User: What chemical problem does this site on 5-carboxymethyl-2-hydroxymuconate Delta-isomerase from Aliamphritea pose for a 94-residue minibinder?

Target: MPHCILECSQDILQRCNQQELMQHCFDAALSSELFTADDIKVRVITLDAQRVGEIDHSQLHIQLKILDGRSVEQRKDLSLRVMTGVHLYLKDSGLTKVSLSVEVTDIERASYSKIIF

Starting binder: SNNMTIDEEIAALDELIEFYEEFLDNLIKKGANPKKQITVKQDMFMLQVQRDLLIIMLKTDDKKEKKDARDLIKQLQKVTKKPVKEAKEEAKKQ

Co-folded model of the target and the binder:
């Protein structure tokens, strides 16, 4: 933990490198100084269908699930860093007309379990 | 100060972005750690987003859009304050 979940339009993934997209998300989350590198997990979920209001835009929504106990300010700092880090990558990859959003939700510490082997 | 015009805020950001372009260029020439270069580029881009939001404020008549842009600028300023100070201090140690 944290878990970074990228819910991504198929056309975005066809126009950029998926591993680089995940790397940029990882680097941005790490820059918040809230996590150790080994704890950050990133994954992409490709959207089978999608709509952005009444405009012809792709979408990328990022869910950042983190252990509870951080302040509102820390969570906002994290969401802004991830939004802008991913925005930079998409812009550098030549993508336009993208709805990019990031939300941070708490994971309850008392009910979270993890093991690495 | 809070009394700067939007045009004055843009000019101040342009100076800061120009500083960052030079700072990043020097880091690249010195072969600084790739992760350091990425972090500096991310910080510089957050300043560019602030600039873009200020331009939106100049062009829009929508009061809600102006307020939302100003609120996001303030949030980004909080995030960039420490990195900017550290970058300027690092540049002085040349």

Reply: The target's largely helical surface mixes greasy side chains (L80, L88) with charged ones (D27, K76, R81). The binder's second and third helices must cover the former without stranding the latter away from water. Every structure and effect here is predicted, and none is measured.

User: Would you expect I38→L to loosen the binder's hold?

Reply: Yes, the predicted hold loosens. Both side chains lie against the target's D27 from helix 2, so the contacts don't explain the loss.

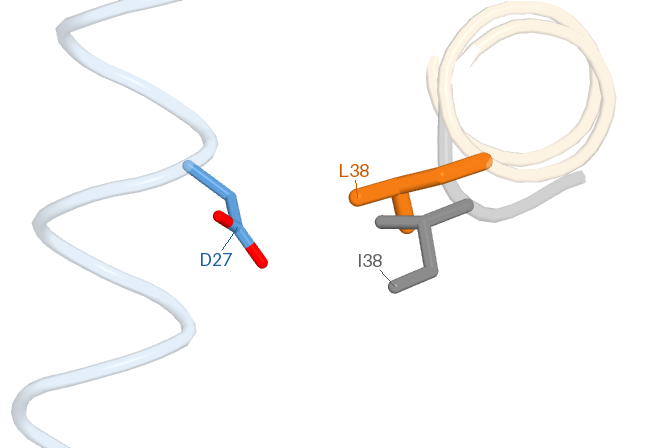
I38→L beside the target's D27, with the old side chain gray, the new one orange and target residues blue. Only one of the repeated predictions is pictured each time, with dashes for its possible hydrogen bonds; the text counts only contacts that most of the models share.

User: Would switching to I38→Y, K41→A, L72→F and L76→N improve our hit?

Reply: No, it is a large predicted setback, with no reliable binding pose. The binder's I38, K41 and L76 originally meet the target's D27, L88 and L80 respectively, while L72 grazes L80. No single mutation can be blamed.

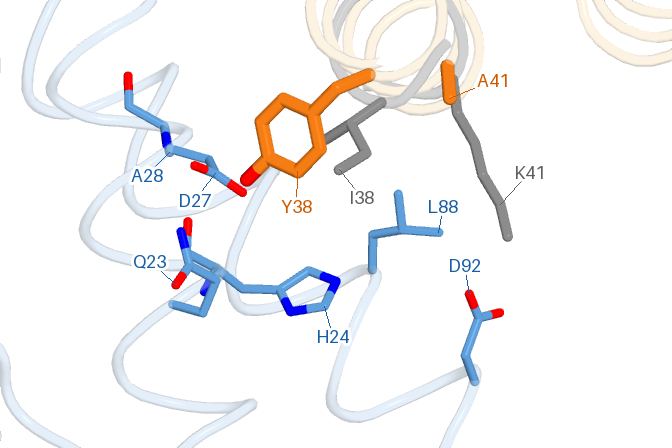
I38→Y and K41→A laid onto the earlier pose, near the target's D27 and L88.

User: How does L76→E affect the favourability of binding?

Reply: Predicted favourability drops sharply, and the pose becomes uncertain. This helix 3 leucine rests on the target's L80, probably a poor place to bury a carboxylate.

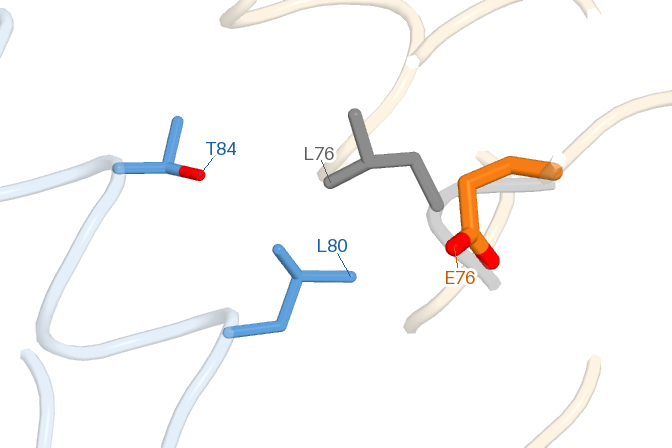
L76→E near the target's L80 and T84.

User: Does I38→A weaken or strengthen the association?

Reply: Neither, as modelled. Alanine loses the target's D27, and the binder's K41 and F45 also shed contacts. Its Q42 gains the target's S31 and its V49 gains T84 and L88, which may compensate. The starting sequence remains the working design.

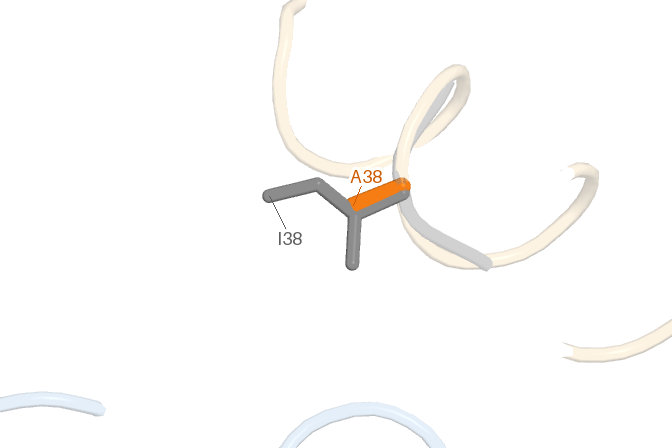
I38→A, with the old binder laid onto the new pose.

User: Would K41→Y, F45→V, M46→H and V49→L loosen the hold?

Reply: Yes, greatly, in the prediction, and no dependable pose emerges. Together they rebuild the face of helix 2 that covers the target's T84, H87, L88 and K91, so their effects can't be separated.

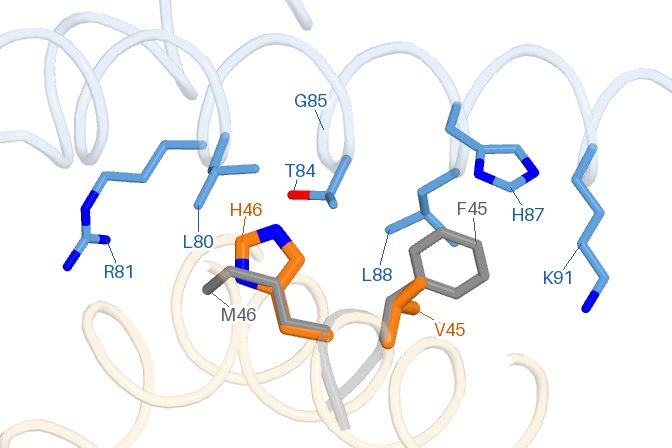
F45→V and M46→H laid onto the earlier pose, near the target's T84, H87 and L88.

User: Would swapping in F45→E improve our hit?

Reply: Yes, it is a predicted improvement and becomes the working design. Phenylalanine spans the target's T84, H87, L88 and K91, whereas glutamate keeps only L88. Despite some losses at the binder's K41 and V79, its Q42 now reaches the target's S31 and hydrogen-bonds to R81's backbone, and its V49 meets T84. Removing the ring may let helix 2 settle differently.

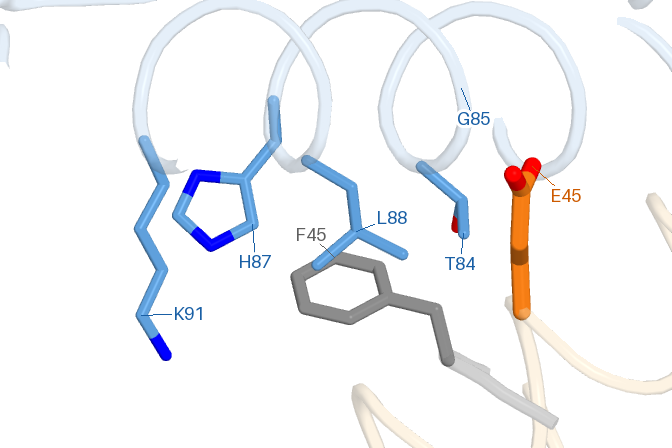
F45→E near the target's T84, H87, L88 and K91.

User: What do K35→L, I38→Y, T39→Y and V79→H do to favourability?

Reply: Computed favourability falls steeply, leaving no trustworthy pose. Aromatic rings replace compact side chains facing the target's D27, S31 and D77, and the lysine on its L30 goes. Crowding is possible, but no cause is isolated.

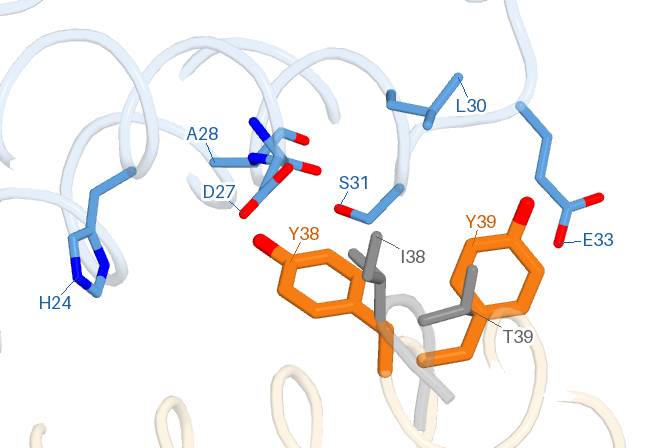
I38→Y and T39→Y near the target's D27, S31 and E33.

User: Do K35→L, I38→M, Q42→F and L76→K weaken or strengthen the association?

Reply: They are predicted to weaken it greatly, with no convincing pose. Phenylalanine cannot make glutamine's hydrogen bond to the target's R81, and lysine brings charge to the spot facing its L80. Any of the mutations could contribute.

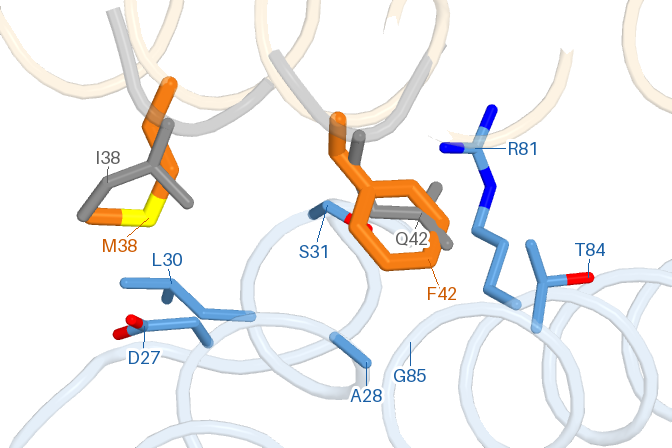
Q42→F and I38→M near the target's D27, S31 and R81.

User: Would you expect P83→Q to loosen the hold?

Reply: Yes, the modelled hold loosens. This helix 3 proline only brushes the target's R81, and glutamine brushes D77 too. The binder's K35 gains the target's E33, but Q42 loses its hydrogen bond, suggesting an indirect effect.

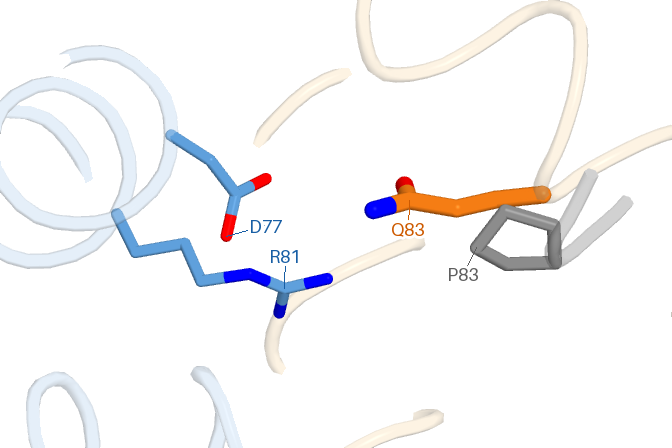
P83→Q near the target's D77 and R81.

User: Would L72→A improve on the working design?

Reply: No, it is a major predicted setback. Leucine reaches the target's M83 from helix 3, and alanine falls short. Hydrogen bonds from the binder's Q42 to R81 and Q75 to K76 also vanish, so this nonpolar contact may steady the wider interface.

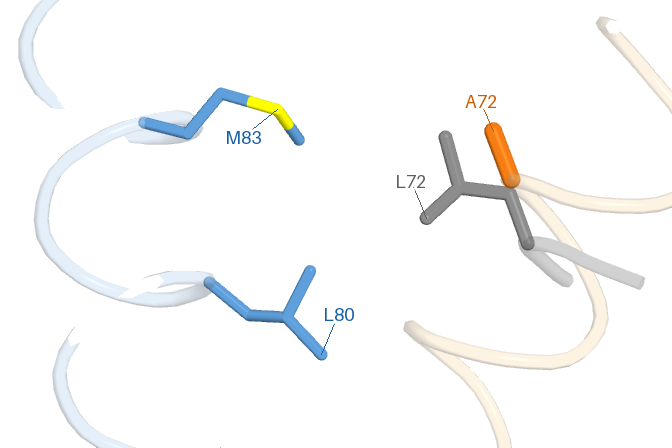
L72→A near the target's L80 and M83.

User: How is favourability affected by E65→V?

Reply: It goes down in the prediction. Neither residue holds a target contact, yet the binder's Q42 loses its hydrogen bond. Valine's poorer helix propensity might unsettle helix 3, though the contacts can't establish that.

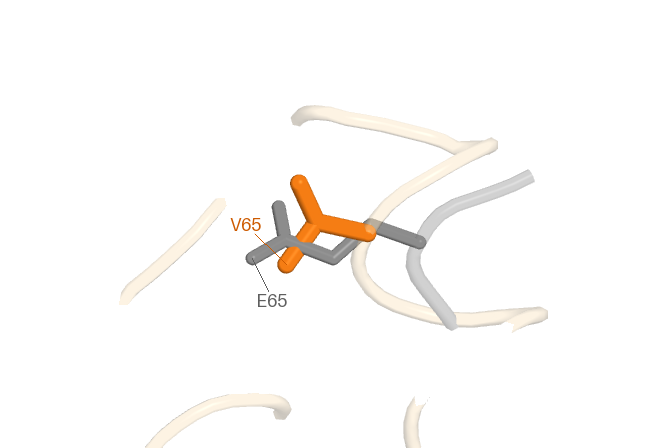
E65→V, with no target residue close enough to draw.

User: Do P34→K, K66→Q, D68→E and I73→V weaken or strengthen the association?

Reply: They strengthen the predicted association, and all enter the working design. None touches the target steadily, before or after, although the binder's V79 regains the target's L80. The benefit is probably indirect and can't be assigned to one mutation.

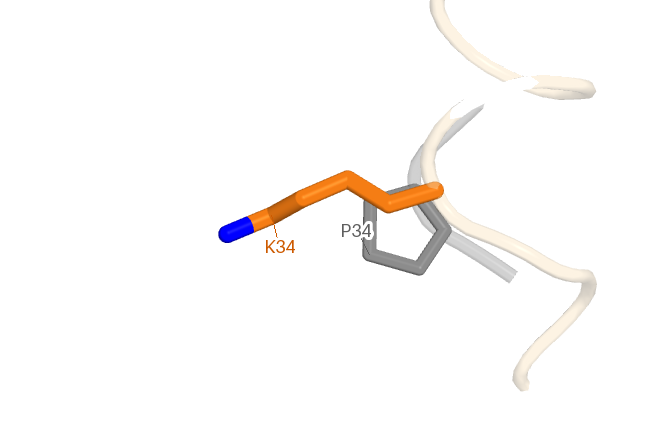
P34→K, with no target residue close enough to draw.

User: Would Q42→V loosen the hold?

Reply: No, the predicted hold tightens greatly, and this becomes the working design. Glutamine lies against the target's D27, A28 and S31, while valine sits against S31 and R81. The binder's K35 also gains a hydrogen bond to the backbone of the target's F35. A nonpolar side chain plausibly fits here without the cost of stripping water from an amide.

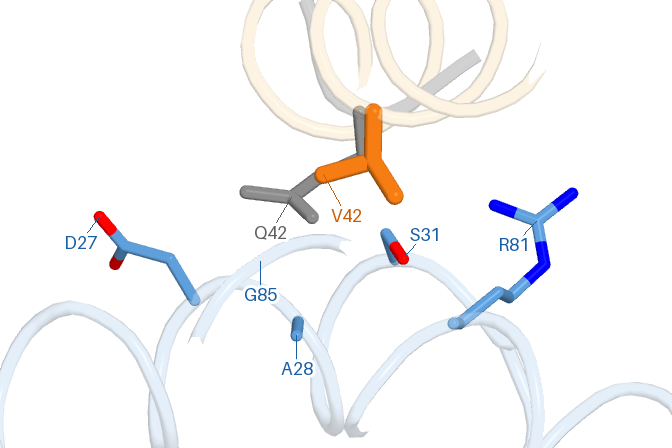
Q42→V near the target's D27, A28, S31 and R81.

User: Would swapping in V42→L improve our hit?

Reply: No, it is predicted to be a lateral change, so valine stays. Leucine keeps the target's S31 and R81 and adds A28, suggesting that aliphatic character matters more than exact size.

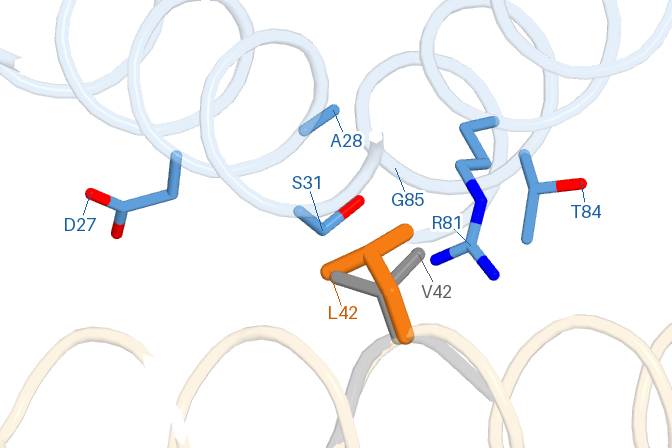
V42→L near the target's A28, S31 and R81.

User: What does P83→L do to favourability?

Reply: Computed favourability is essentially unaffected, and proline stays. Both residues merely skim the target's R81, which doesn't explain why leucine is tolerated when glutamine, on an earlier design, is not.

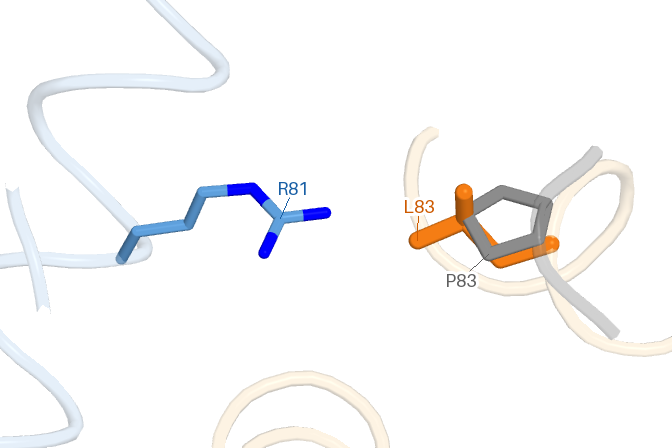
P83→L beside the target's R81.

User: Does T39→D weaken or strengthen the association?

Reply: It greatly weakens the modelled association. Threonine rests on the target's S31, whereas aspartate brings negative charge near its E33. Repulsion may explain why the binder's K35 loses both E33 and its backbone hydrogen bond. New contacts at the binder's Q48 and L76 don't compensate.

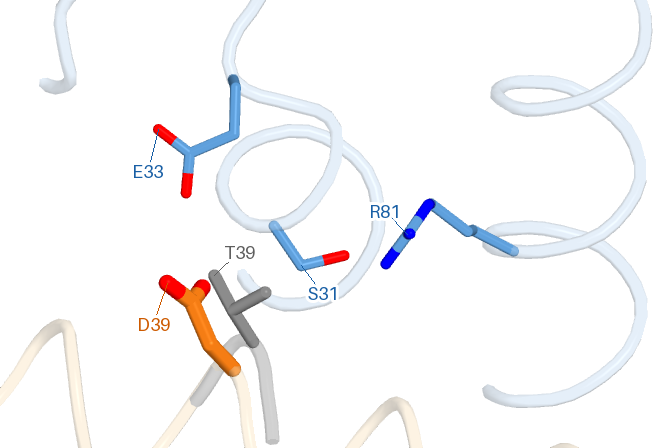
T39→D near the target's S31, E33 and R81.

User: Would you expect I38→R, T39→R, E45→Y and Q75→D to loosen the hold?

Reply: Yes, the predicted hold is far looser. The binder's R38, R39 and D75 form salt bridges with the target's D27, E33 and K76 respectively, and Y45 stays on L88. However, the binder's K35 again loses E33 and its hydrogen bond. Exposed salt bridges may repay little of their desolvation cost, though no mutation is isolated.

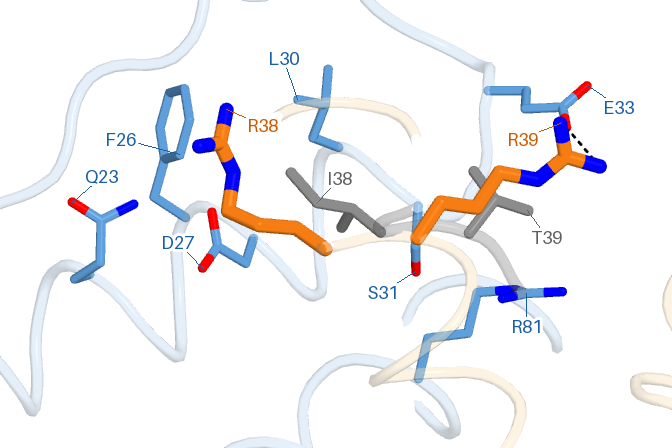
T39→R and I38→R near the target's D27, S31 and E33.

User: Would K35→R, I38→L, D43→V and Q75→E improve our hit?

Reply: No, they bring a large predicted setback. The binder's R35 keeps only the target's L30, V43 gives up a salt bridge with R81, and T39 leaves S31. Its L38 spreads onto the target's L30 and S31, and E75 pairs with K76 but leaves L80. The lost polar contacts may outweigh these gains.

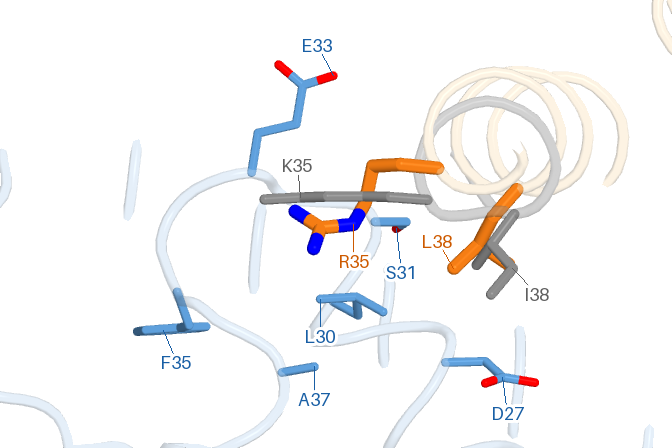
K35→R and I38→L near the target's D27, L30, E33 and F35.

User: Which design comes out best?

Reply: The one carrying P34→K, Q42→V, F45→E, K66→Q, D68→E and I73→V. It is predicted to bind far better than the start, with a confidently modelled interface.

Final binder: SNNMTIDEEIAALDELIEFYEEFLDNLIKKGANKKKQITVKVDMEMLQVQRDLLIIMLKTDDKKEQKEARDLVKQLQKVTKKPVKEAKEEAKKQ

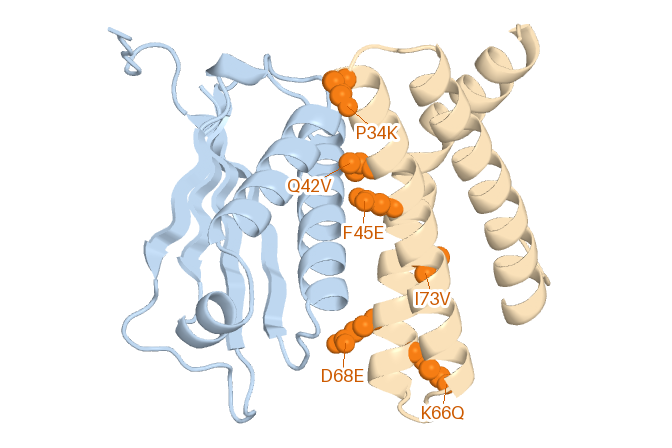
The final complex, with the target pale blue, the binder pale orange and side chains that differ from the start as orange spheres.

User: What does this target want from a binder?

Reply: The predictions favor an aliphatic residue, valine or leucine, at binder position 42 against the target's S31 and R81, and leucines at 72 and 76 against its M83 and L80. Glutamate suits binder position 45 better than phenylalanine, and threonine suits 39 better than aspartate.

The binder's M46, V49 and V79 extend the packing. Its K35 and Q75 hydrogen-bond to the target's F35 backbone and K76, and its D43 and D52 pair with R81 and K91, although none of these is changed alone.

The predictions argue against negative charge at binder positions 39 and 76, shortening L72 to alanine, and assuming that extra salt bridges help or that residues away from the interface can be changed freely.